# Antibody substitutions against MyoB light chain

The target is MyoB light chain from Dictyostelia: MSDEKSQLIEAFYNFDHDYDGFVSVEEFRGILRDGLPMPEPEIQEFLAAADPNNTGFIDYKAFAAMLYSVDES

The starting antibody Fv, numbered sequentially along each chain: VH: QVQLQESGPGLVKPSETLSLTCTVSGGSISSSSYSWGWIRQPPGKGLEWIGSISSKGYTVYNPSLKSRVTISVDTSKNQFSLKMNSMTAADTAVYYCARLDRPPKPEPFKYRIGYFGYWGQGTLVTVSS VL: QSALTQPPSVSGAPGQRVAISCTGSSANIGADVDVHWYQQLPRTAPKLLIYGSSKRASGVPDRFSGSQSGTSASLVITGLQPEDEADYFCQSLDVNNRARVFGTGTKVTVL

The predicted pose of the binder on its target:
């Protein structure tokens, strides 16, 4: 689980084209769909939580913090 | 070694549009390893980030300037450009272009951000009637 | 856009140690965002000095060091040299409005 979380964060980093800790919603969706993979209904739930104001961009460091805080050991 | 050179008019009338170009040599503007930024410095004052453009053409702007700034890239000329509308005396500054270098690999809970690794020499733009 | 706060000036004799503070908030340095430092020699463009909070850029002497803790960062110059007389700017990112922010700048004077 933590290795998969680290690999996911690295994927977001590789798509952070502005080098500021954000990725587009489109790239965020693609990474989750293809990288994990994650089914679309779950992706929609994460998008609602990660971009609640519909900015079109995801603070993936804040998203990563959320993933690490929801640890079911 | 990469070099950046600003070009454009040094004098702009109030309410007109500033247009500056940064020519990149010694490296490719389309490299996925870099983004490109504009920063300004009023005489005797500090630095203000204007905005940046990624290798994929995505722009991010300083919110205080966003309504009047456009940054674009011309890969065929290895150049990127700044347009700033509605210039006023408060916009008098030295304008720098710079290369934004890719940050170190990510860590959980830390914002690794890019840094301006190389700067042009700057060009003074005076807004005066 | 809020700036990061730096002292307007610091001074020291050759060989002395000086420190430059860079104070931010929970929206930038306090969110554990990288801090970069730039040196601007008189009448020249800024030059990268420290990146990633503590890493020296190529060619920067080891008498320059950077650190970050809480909502603040620090640049330390040991063994102060006359050529260190310059303006120094820190830089980070405001994560709430996705804006790169610079510090107010510090003039280092070598006595």
């Amino acid at each position: 689980m933590s290795d998969e979380k680290s690999q996911l964060i690295e994927a977001f980093y590789n798509f952070d084209h502005d080098y500021d800790g954000f990725v587009s919603v489109e790239e965020f969706r693609g990474i989750l769909r293809d990288g994990l993979p994650m089914p679309e209904p779950e992706i929609q739930e994460f998008l609602a939580a990660a971009d609640p104001n519909n900015t079109g961009f995801i603070d993936y460091k804040a998203f990563a913090a959320m993933l690490y805080s929801v640890d079911e050991s | 070694q990469v070099q950046l050179q600003e070009s454009g008019p040094g004098l702009v009338k109030p309410s007109e549009t500033l247009s500056l170009t940064c020519t990149v040599s010694g490296g490719s503007i389309s490299s996925s390893s870099y983004s490109w930024g504009w920063i300004r410095q009023p005489p005797g004052k500090g630095l203000e980030w204007i905005g940046s453009i990624s290798s994929k053409g995505y722009t991010v702007y300083n919110p205080s300037l966003k309504s009047r700034v456009t940054i674009s890239v011309d890969t065929s000329k290895n150049q990127f450009s700044l347009k700033m509308n509605s210039m006023t005396a408060a916009d008098t500054a030295v304008y720098y272009c710079a290369r934004l270098d890719r940050p170190p690999k990510p860590e959980p809970f830390k914002y690794r951000i890019g840094y301006f690794g190389y700067w042009g020499q700057g060009t003074l733009v005076t807004v005066s009637s | 856009q809020s700036a990061l706060t730096q002292p307007p000036s610091v001074s020291g004799a050759p060989g002395q140690r000086v420190a430059i503070s860079c104070t931010g908030s929970s929206a930038n340095i306090g969110a554990d965002v990288d801090v970069h430092w730039y040196q601007q020699l008189p009448r020249t463009a800024p030059k990268l000095l420290i990146y990633g909070s503590s890493k020296r850029a190529s060619g920067v002497p080891d008498r320059f060091s950077g650190s970050q803790s809480g909502t603040s960062a620090s640049l330390v110059i040991t063994g102060l040299q006359p050529e260190d007389e310059a303006d120094y700017f820190c830089q980070s990112l405001d994560v709430n409005n996705r804006a790169r922010v610079f510090g107010t700048g510090t003039k280092v004077t070598v006595l």

Every structure and every change in binding here comes from computation, not experiment.

## H:K56S + H:R102Y + H:P106L

We write antibody residues with H: or L: and leave target residues unprefixed. H:K56, in CDR-H2, grazes H17. In CDR-H3, H:R102 hydrogen-bonds to Y13 and lies against Y19, while H:P106 rests on helical I9 and Y13.

This mutant is predicted to be very harmful. It has no reliable placement on the target, so we can only suspect the loss of arginine's hydrogen bonds or proline's rigidity.

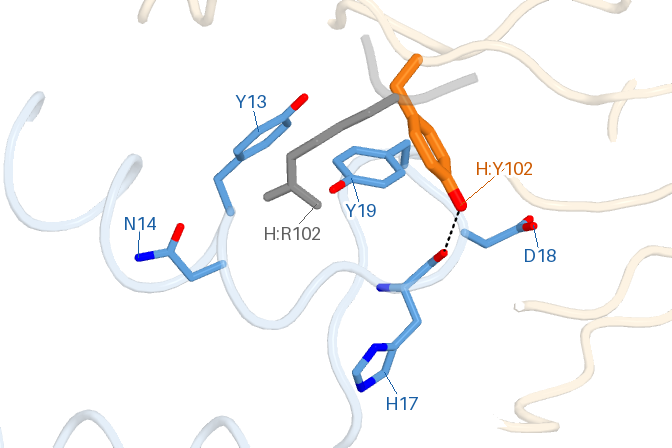
H:R102Y near target Y13, N14, H17, D18 and Y19, with the old side chain gray, the new one orange and target residues blue. These views use one predicted model apiece and draw its polar contacts as dashes; the text follows the consensus of the predictions, so the two can differ.

## H:K56R + H:F109W

Back at the starting design, we take H:K56 again, along with H:F109, which sits against A65.

The modelled interaction is about as strong as before. H:R56 hydrogen-bonds to H17 and pairs with E27, and H:W109 meets M1. Losses elsewhere, including the salt bridge from H:K105 to E10, may cancel those gains. Neither substitution stays.

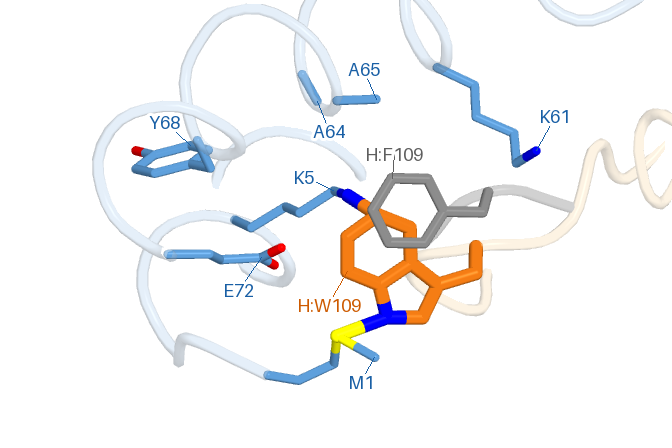
H:F109W among target M1, K61, A65 and Y68.

## H:Y111D + H:G114Y

Both positions are in CDR-H3. H:Y111 hydrogen-bonds to D59 and leans on K61, and H:G114 bonds backbone to backbone with Y19.

We expect sharply reduced affinity, and the complex cannot be modelled with confidence. Aspartate could repel D59, and tyrosine may not fit where glycine approaches the target so closely.

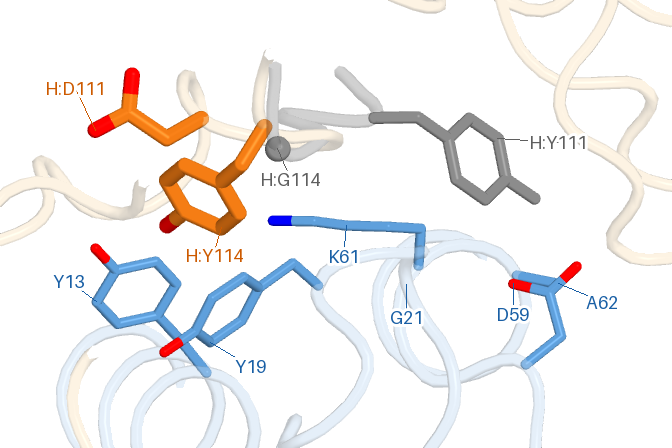
H:Y111D + H:G114Y laid onto the earlier design's pose, near target Y19, D59 and K61.

## H:L100N + H:P108F + L:R98K

H:L100 touches Y19, and H:P108 touches Y68. From CDR-L3, L:R98 forms salt bridges with D18 and D20 and lies across F22 and F57.

The combination is predicted to be harmless, but no improvement, and we leave it behind. H:N100 bonds to the D18 backbone, and H:F108 adds M1. Lysine keeps the D20 bridge and the aromatic contacts, while L:R100 takes over pairing with D18, perhaps compensating.

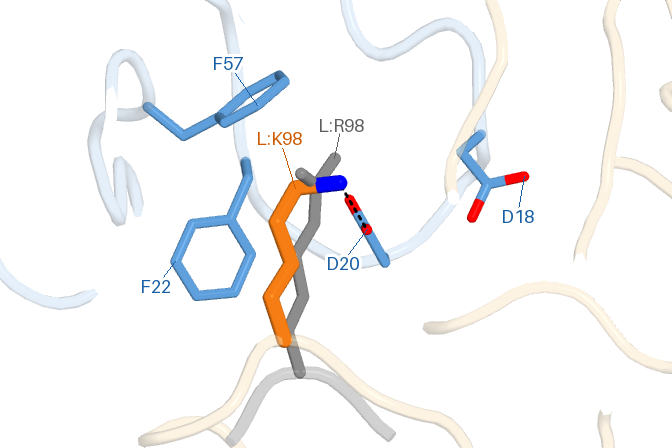
L:R98K beside target D18, D20, F22 and F57.

## H:S33T + H:Y111P

H:S33, in CDR-H1, makes a backbone hydrogen bond to Y19, and H:Y111 spans D59 and K61.

By the score, this mutant is inferior, and its binding mode is uncertain. Proline cannot donate tyrosine's hydrogen bond and may distort the loop, though threonine could share the blame.

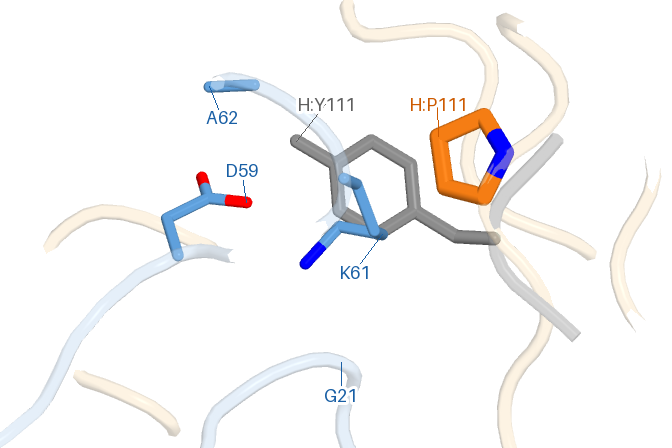
H:Y111P near target G21, D59, K61 and A62.

## H:Y34Q + H:R112Y

H:Y34 bonds to Y19 through its backbone, while H:R112 only brushes K61.

Expected affinity hardly moves. Glutamine preserves the backbone bond, which plausibly needs no aromatic ring, and H:Y112 finds no lasting partner. The starting design remains the current lead.

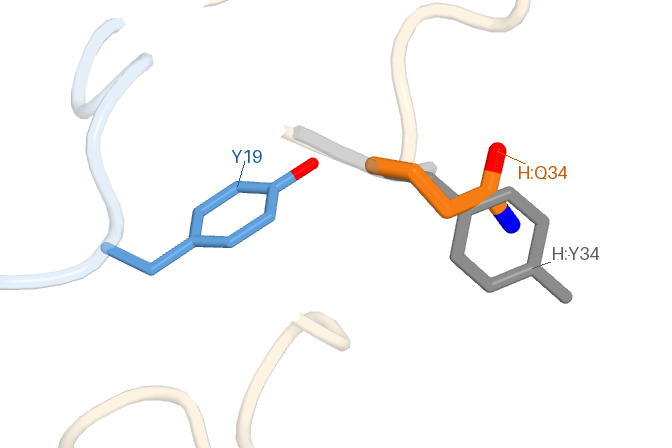
H:Y34Q next to target Y19.

## H:Y58R + H:Y111R

Now consider H:Y58, which rests on H17 from CDR-H2, together with H:Y111 over D59 and K61.

The modelled interaction gets much stronger. H:R58 forms salt bridges with D18 and E27 and contacts F57. H:R111 pairs with D59 while still lying along K61. Long, positive side chains appear to suit this acidic surface, although we cannot divide the credit. This mutant becomes the current lead.

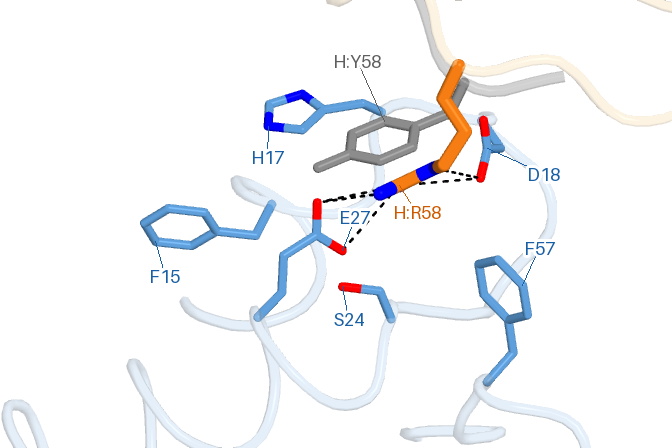
H:Y58R among target H17, D18, E27 and F57.

## H:Y34N + H:S35F

In the current lead, H:Y34 bonds to Y19, and H:S35 touches that ring while hydrogen-bonding to the H17 backbone.

The prediction is a large drop in affinity. Phenylalanine contacts H17, D18 and Y19, but H:S32 and H:N34 lose their bonds to Y19, and H:S54 and H:K56 leave H17. The bulky ring may be wedging the antibody away from the target loop.

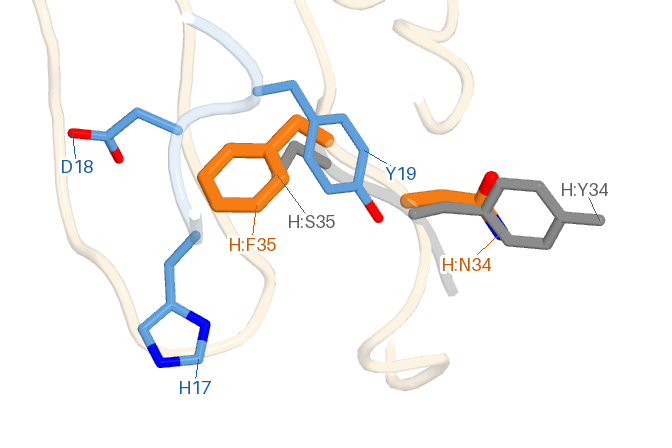
H:Y34N + H:S35F beside target H17, D18 and Y19.

## H:P103L + H:E107K + L:R100F

H:P103 and H:E107 use their backbones to bond with Y13 and K61, respectively. L:R100 hydrogen-bonds to the backbone of D18 and Y19.

This mutant scores as far inferior, with no trustworthy structure of the complex. Phenylalanine cannot replace arginine's hydrogen bonds, which is one possible cause. Freeing the proline position or putting lysine near K61 could also matter.

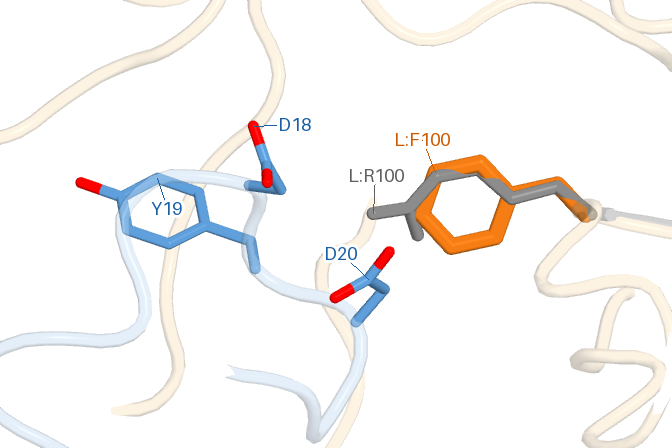
L:R100F laid onto the earlier design's pose, near target D18, Y19 and D20.

## H:R102H + H:P108W

H:R102 now hydrogen-bonds to Y13 and N14 and lies against Y13 and Y19. H:P108 just skims K61.

Here the modelled interaction gets much weaker. Histidine only grazes D18, and tryptophan makes glancing contact with E10 and Y13. Histidine probably lacks arginine's reach, though tryptophan may also disturb the loop.

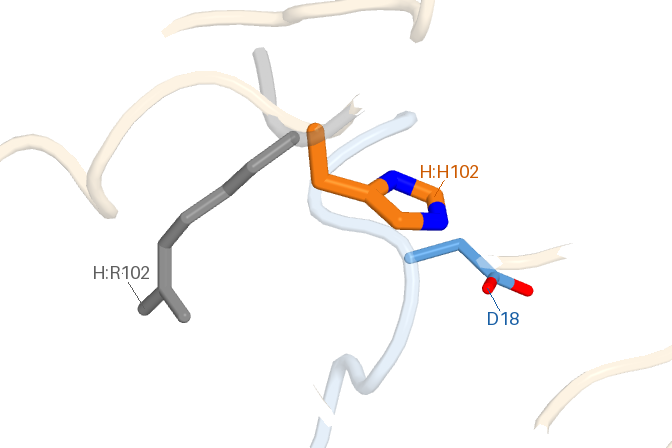
H:R102H near target D18, with the old binder laid onto the new pose.

## H:R58S + H:D101H

H:R58 bridges D18 and E27, while H:D101, in CDR-H3, has only a faint contact with Y19.

These substitutions are expected to reduce affinity. The antibody settles differently, with H:S58 over at D59 and K61 and H:H101 making no consistent contact. That suggests the arginine helps fix the orientation, but we have not changed it alone.

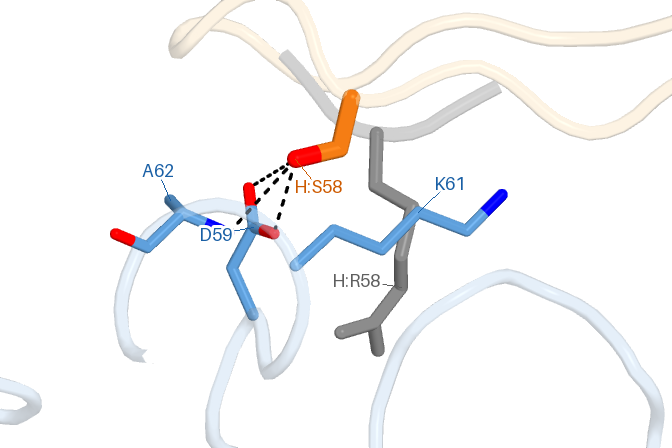
H:R58S near target D59, K61 and A62, with the old binder laid onto the new pose.

## H:K56S + H:R102V

H:K56 lies against H17, and H:R102 holds Y13, N14 and Y19.

The pair is predicted to be harmful. Serine loses H17, and valine retains only Y19. A new backbone bond from H:P104 to Y13 apparently cannot make up for the shorter side chains.

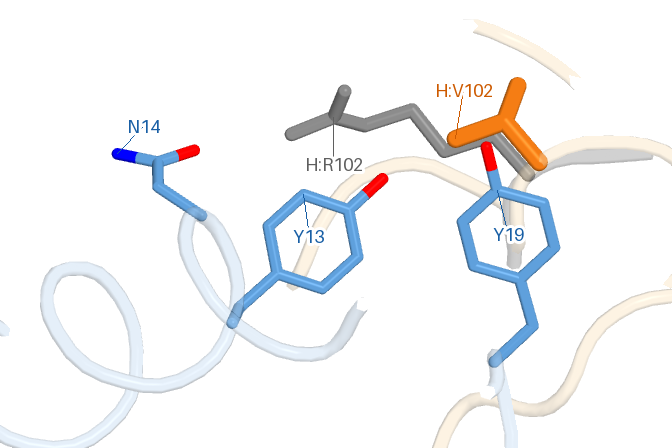
H:R102V beside target Y13, N14 and Y19.

## H:S32A + H:G114P

H:S32, in CDR-H1, and H:G114 each hydrogen-bond to Y19 through the backbone.

Predicted affinity falls steeply, and no dependable pose emerges. Proline lacks an amide hydrogen and restricts the backbone. Since the mutant containing H:G114Y also fared badly, glycine's size or flexibility may be important here.

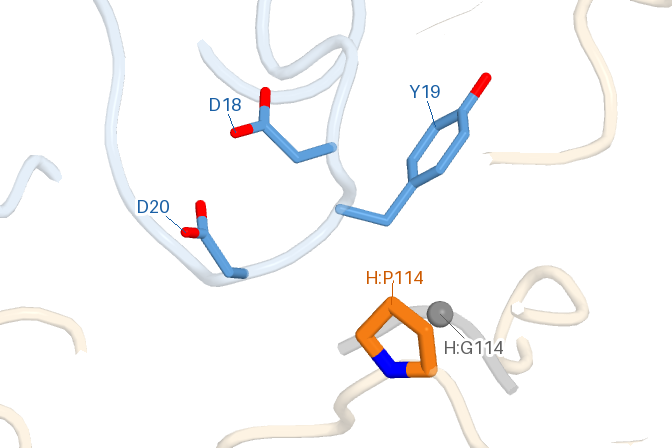
H:G114P near target D18, Y19 and D20.

## H:S35P + H:P104E

H:S35 bonds to the H17 backbone and touches Y19, whereas H:P104 is only just in reach of Y13.

This mutant is superior by the score and becomes the current lead. H:P35 nestles against D18 and Y19, H:S33 gains a hydrogen bond to Y19, and H:K105 meets Y13. H:E104 remains peripheral, and H:S32, H:Y34 and H:L100 give up interactions with Y19. Compact proline may fit where phenylalanine crowded the loop, but these mixed changes do not fully explain the gain.

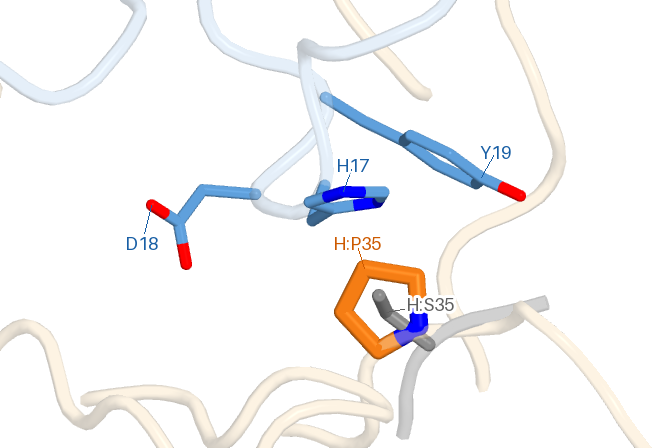
H:S35P beside target H17, D18 and Y19.

## H:K110R + H:R112T + L:D32G

All these residues sit at the fringe. H:K110 and, from CDR-L1, L:D32 brush K61, while H:R112 skims G21.

Together the substitutions are predicted to be helpful, and we keep them. H:R110 makes a backbone bond to K61, H:T112 rests on Y13, and L:G32 has no stable contact. H:R102 trades its earlier hydrogen bonds for ones to the backbone of Y13 and D16. A subtle resettling of CDR-H3 seems likelier than any single decisive side chain.

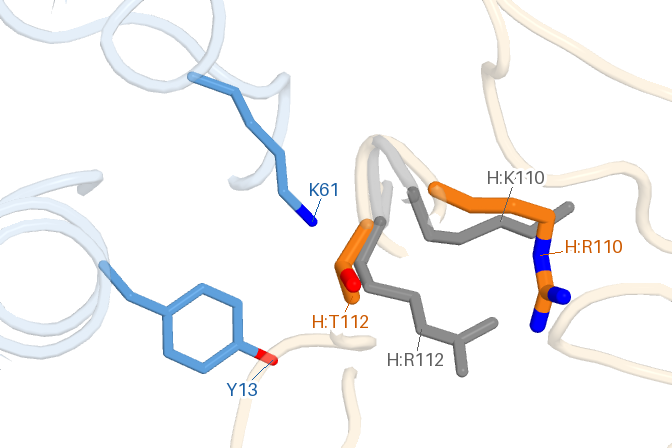
H:K110R + H:R112T near target Y13 and K61.

## What the predictions favor

The best design, far superior to the start by the score, carries H:S35P + H:Y58R + H:P104E + H:K110R + H:Y111R + H:R112T + L:D32G: VH: QVQLQESGPGLVKPSETLSLTCTVSGGSISSSSYPWGWIRQPPGKGLEWIGSISSKGRTVYNPSLKSRVTISVDTSKNQFSLKMNSMTAADTAVYYCARLDRPEKPEPFRRTIGYFGYWGQGTLVTVSS VL: QSALTQPPSVSGAPGQRVAISCTGSSANIGAGVDVHWYQQLPRTAPKLLIYGSSKRASGVPDRFSGSQSGTSASLVITGLQPEDEADYFCQSLDVNNRARVFGTGTKVTVL

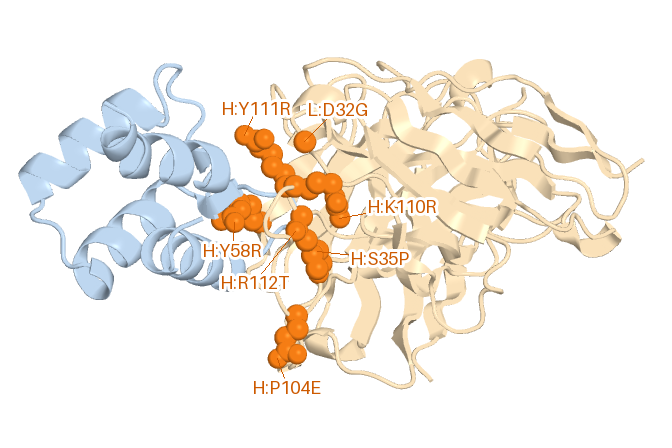
The whole final complex, with the target pale blue, the binder pale orange and side chains that differ from the start as orange spheres.

So what does this target want? The predictions favor long, positive side chains facing its acids: H:R58 at D18 and E27, H:R111 at D59, and L:R98 at D18 and D20, where lysine also appears tolerable.

Around Y19, they favor a close fit, with a compact residue at H:35, glycine at H:114 and hydrogen bonds from H:S33 and L:R100. Along the Y13 helix, they favor keeping H:R102 and the prolines H:P103 and H:P106.

No substitution was tried alone, so these preferences are inferences. With that caution, the predictions argue against bulky rings at H:35 or H:114, proline at H:111 or H:114, negative charge facing D59, and replacing H:R58 or H:R102 with shorter side chains.